The target is the ACT domain-containing protein ACR.

Target sequence: MISLPNIVDVDIATHIEIHDDGPERSLLLVETADRPGLLIDLVKIISDNSVTVQSGEFDTEGLLAKAKFHVSYRGKPLIKSLKDVIVNSLRYYLRRPTTEDASF

Starting nanobody, numbered sequentially along the chain: QVQLQESGGGLVQPGGSLRLSCAASGSISSFNFLGWYRQAPGKQRELVAAILRNGAEIYADSVKGRFTISRDNAKNTVYLQMNSLKPEDTAVYYCTAYNRGEPYDYWGQGTQVTVSS

All structures and outcomes here are computed rather than measured, and each variant ranks by how a model rates its predicted interface.

Problem: The starting nanobody is the first template, the design that a variant is built on and compared with. How does it respond to the mutation Y to T at position 104, in CDR3?

Solution: The variant ranks about the same, and the template is kept. Neither the aromatic ring nor the smaller threonine makes a lasting contact with the target, which probably explains the indifference.

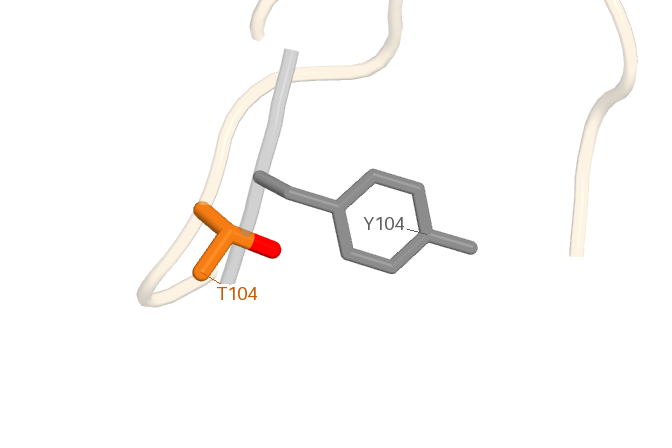
Y to T at position 104, with the old side chain gray and the new one orange; target residues, blue in the close-ups, are too distant to appear here. In every panel, a dashed line is a polar contact in that particular model; the description keeps to bonds found in a majority of the models.

Problem: What follows from I to V at position 58, in CDR2?

Solution: This variant ranks lower. The binder's I58 rests against target L39, G56 and E57, whereas with valine the model finds no reliable pose. Valine is only one carbon smaller, so the full reach of isoleucine seems to matter here.

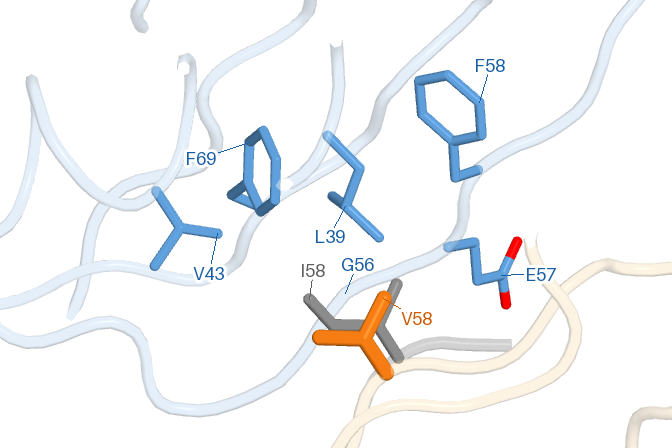
I to V at position 58, among target L39, V43, G56, E57, F58 and F69.

Problem: In CDR1, how does F to Y at position 33 fare?

Solution: It ranks below the template. The binder's F33 lies against L39 and I40 on a target helix, and the tyrosine variant cannot be placed with confidence. An added hydroxyl may be unwelcome beside these two hydrophobic side chains.

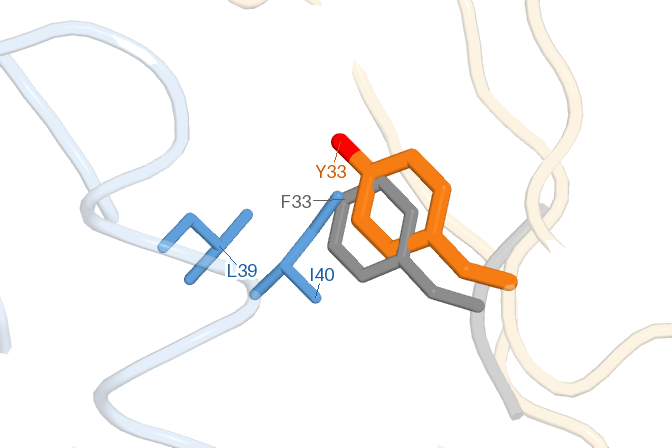
F to Y at position 33, beside target L39 and I40.

Problem: What is the effect of F to W at position 33?

Solution: Tryptophan ranks lower. It touches target L39 and I40 just as phenylalanine does, so the contacts alone do not explain the drop. The larger ring system may fit the same patch less comfortably.

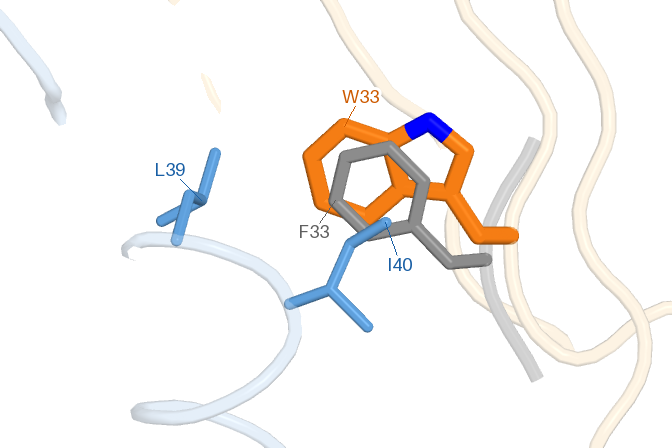
F to W at position 33, with target L39 and I40.

Problem: Where does F to S at position 33 rank?

Solution: The variant ranks far lower. The template's packing against target L39 and I40 gives way to an uncertain pose. Small, polar serine probably leaves this hydrophobic surface poorly covered.

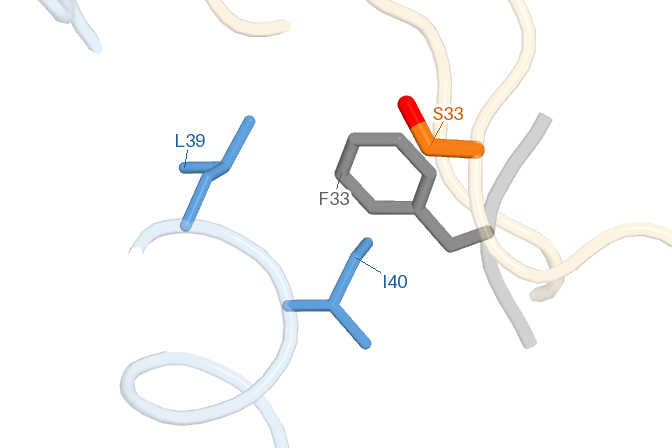
F to S at position 33, near target L39 and I40.

Problem: How does F to L at position 33 compare with the template?

Solution: Leucine ranks higher, and this variant becomes the template. The binder's L33 meets the same target residues as phenylalanine, L39 and I40. With the partners unchanged, the likely difference is shape: a compact, branched hydrocarbon may settle against the helix better than an aromatic ring, while giving the nonpolar cover that serine cannot.

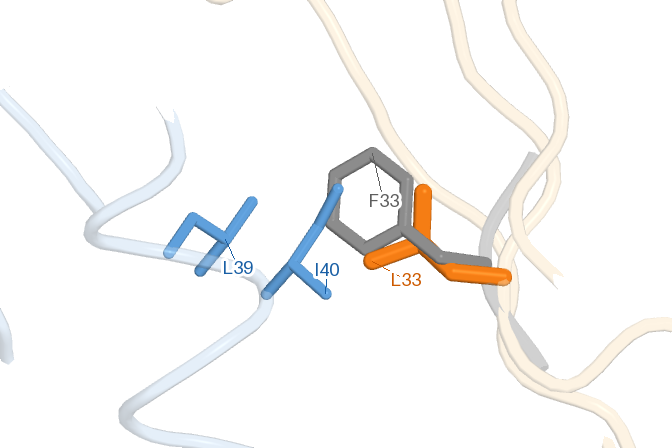
F to L at position 33, next to target L39 and I40.

Problem: With L33 in place, what does Y to I at position 59, in CDR2, do?

Solution: The ranking is essentially unchanged, and Y59 stays. Both residues form backbone hydrogen bonds with the backbone of target G56 and F58, on a strand. Such bonds need no particular side chain, which may be why this template tolerates the swap.

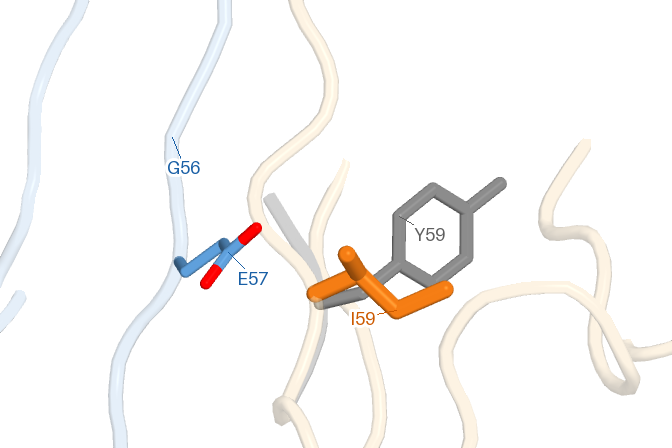
Y to I at position 59, with target G56 and E57.

Problem: What happens with A to P at position 50, in CDR2?

Solution: This variant ranks far below the template. The binder's A50 only grazes target L39, yet proline leaves the complex without a dependable pose. Proline is larger, restricts the backbone and lacks an amide hydrogen, so it may disturb the structure that supports CDR2.

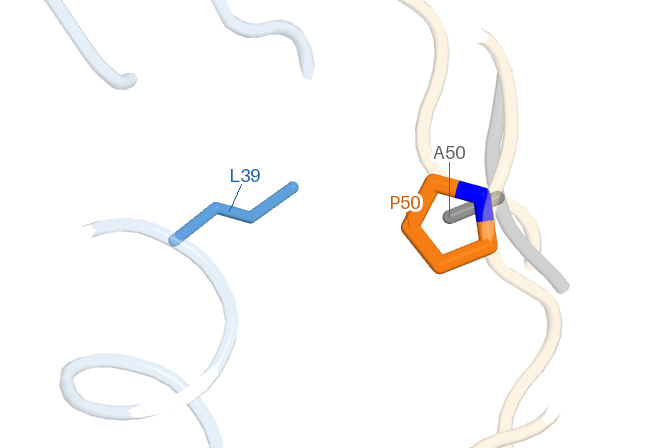
A to P at position 50, near target L39.

Problem: How does A to L at position 56, also in CDR2, turn out?

Solution: It ranks much lower. The binder's A56 tucks against V53 and Q54 on the target strand, and no trustworthy arrangement emerges with leucine. There may be too little room for a larger side chain where the two backbones approach each other.

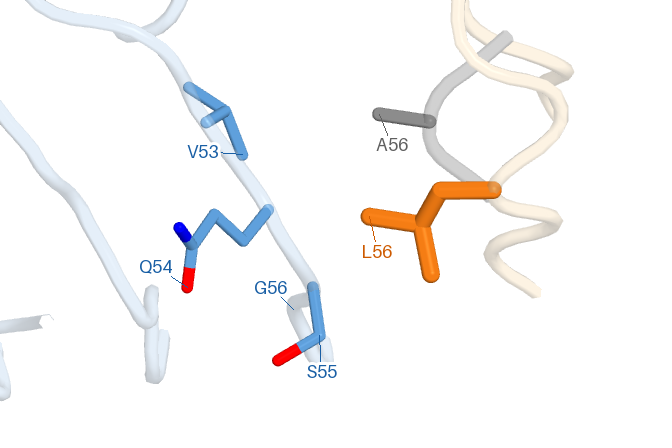
A to L at position 56, along target V53, Q54, S55 and G56.

Problem: What comes of Y to L at position 59?

Solution: The leucine variant ranks lower. Its backbone bonds to target G56 and F58 persist, so the contacts do not account for the loss. One possibility is that leucine favors an extended strand less than tyrosine or isoleucine does.

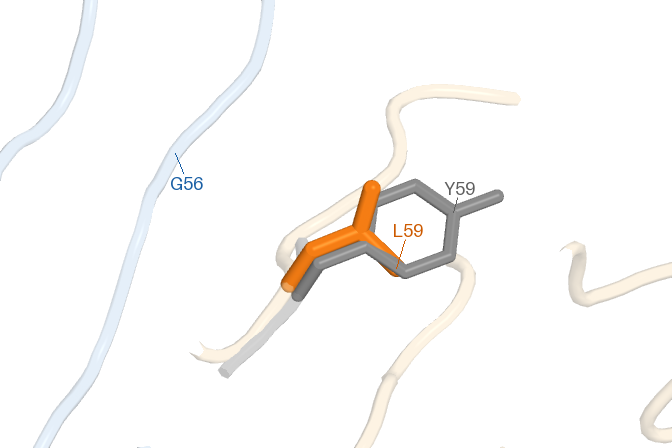
Y to L at position 59, beside target G56.

Problem: In CDR3, how does R to E at position 100 affect the ranking?

Solution: The variant ranks far higher and takes over as the template. The binder's R100 forms a salt bridge with target D48; E100 instead lies against target K44 and forms a salt bridge there. Pairing with K44 appears to outweigh the cost of having the negative D48 nearby. Elsewhere, the binder's framework residue D61 gains a contact with target E57 and no longer has the like charge of target D59 close by, which may also help.

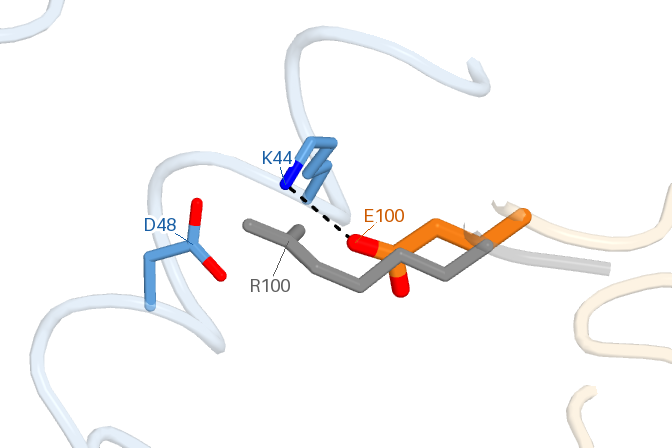
R to E at position 100, with target K44 and D48.

Problem: The template now carries L33 and E100. What is the result of L to W at position 33?

Solution: Tryptophan ranks far lower. In this template the binder's L33 leans on target L39, while the W33 variant has no convincing placement. This agrees with the earlier tryptophan result and suggests that the site is poorly suited to so much bulk.

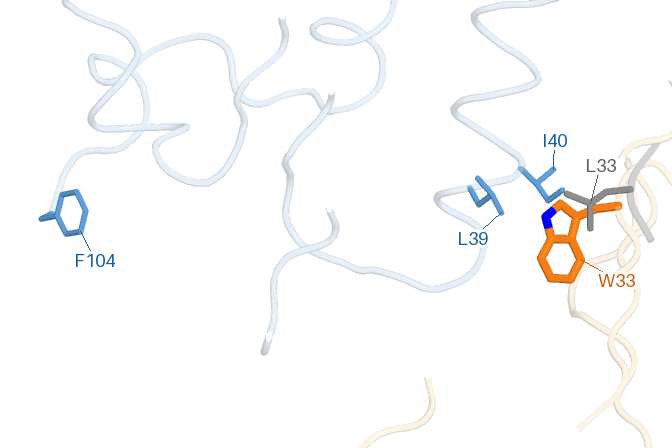
L to W at position 33, with target L39, I40 and F104.

Problem: How does Y to I at position 59 fare on the template carrying E100?

Solution: Here it ranks lower. The backbone bonds to target G56 and F58 remain, and the binder's I58 even gains a contact with target F69, so the contacts offer no clear cause. A mutation that is neutral on one template can be costly on another.

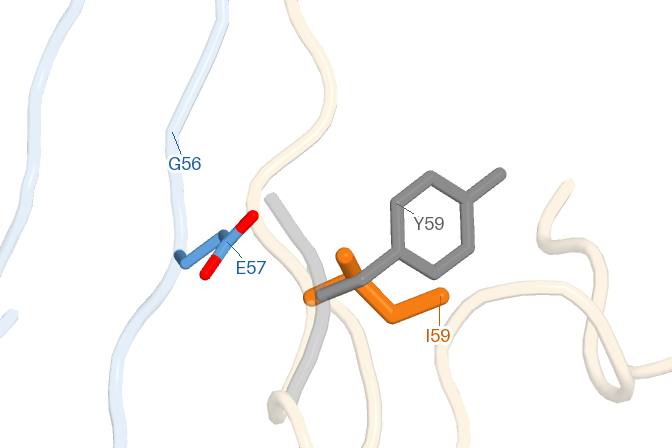
Y to I at position 59, alongside target G56 and E57.

Problem: Where does A to I at position 50 leave the design?

Solution: The variant lands far lower in the ranking. Alanine's faint contact with target L39 is replaced by a pose too uncertain to interpret. Since proline and isoleucine both do badly, this position probably needs a small residue, however little it touches the target.

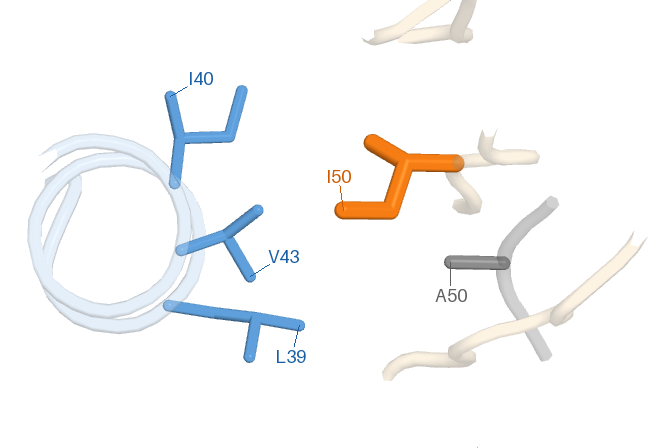
A to I at position 50, near target L39, I40 and V43.

Problem: What does E to Y at position 57 of the binder, in CDR2, bring?

Solution: It ranks lower than the template. Glutamate and tyrosine make the same main-chain hydrogen bond with target G56, leaving the difference unexplained by direct contacts. The lost charge or the added bulk could act indirectly.

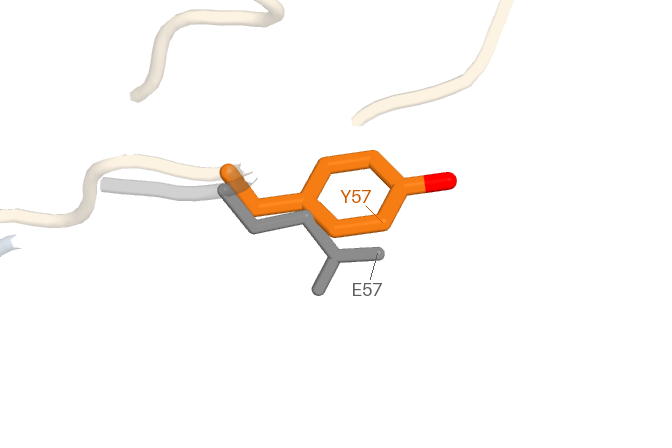
E to Y at position 57, with no target residue near enough to be drawn.

Problem: How does A to S at position 56 compare?

Solution: Serine ranks much lower. Alanine's methyl group sits against target V53 and Q54, but with an added hydroxyl the model cannot settle on a pose. Together with the leucine result, this suggests a site that needs a side chain both small and nonpolar.

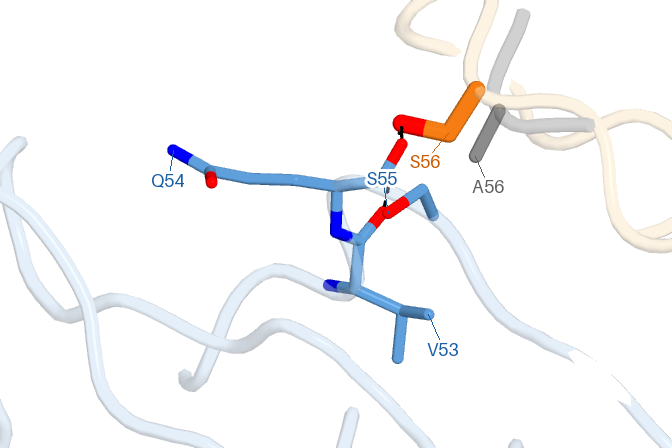
A to S at position 56, beside target V53, Q54 and S55.

Problem: What is the outcome of D to R at position 105, in CDR3?

Solution: This variant ranks higher, and the mutation is kept. The binder's D105 has no stable contact with the target, whereas R105 reaches target I40. No salt bridge appears, so the benefit may come from arginine's long side chain covering hydrophobic surface that short aspartate cannot reach.

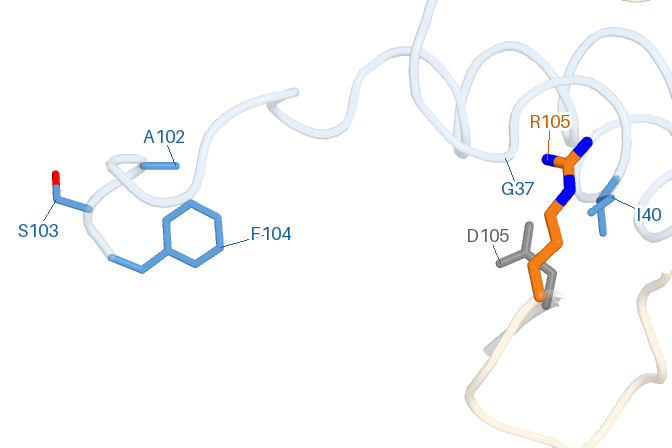
D to R at position 105, with target G37, I40, A102, S103 and F104.

The best design overall combines F to L at position 33, R to E at position 100 and D to R at position 105. It ranks far higher than the starting nanobody, and its interface is predicted with confidence.

Final sequence: QVQLQESGGGLVQPGGSLRLSCAASGSISSFNLLGWYRQAPGKQRELVAAILRNGAEIYADSVKGRFTISRDNAKNTVYLQMNSLKPEDTAVYYCTAYNEGEPYRYWGQGTQVTVSS

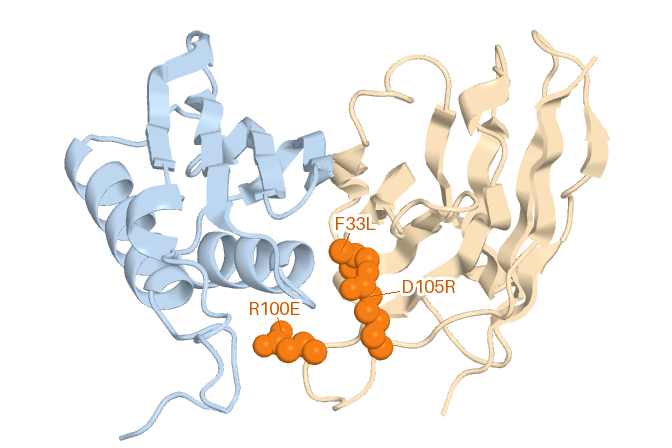
The whole final complex, with the target pale blue, the binder pale orange and the side chains that differ from the start as orange spheres.

Against this target, the predictions favor a binder that pairs with the strand and covers the neighboring helix. Along the strand, binder E57 and Y59 make backbone bonds to target G56 and F58, and binder N54 bonds to the backbone of target V53. The preferred side chains in this stretch of the binder are a small, nonpolar alanine at 56, glutamate over tyrosine at 57, isoleucine over valine at 58 and tyrosine at 59.

On the helix, target L39, I40 and V43 are covered by binder L33, L47, L52, I58, Y98 and R105, although positions 47, 52 and 98 are untested. Predicted binding benefits from a medium-sized aliphatic residue at 33, a long side chain at 105 and, most of all, an acidic residue at 100 facing target K44. The predictions disfavor aromatic or small polar residues at binder position 33, proline or bulk at 50, bulk or a hydroxyl at 56, and a shorter side chain at 58.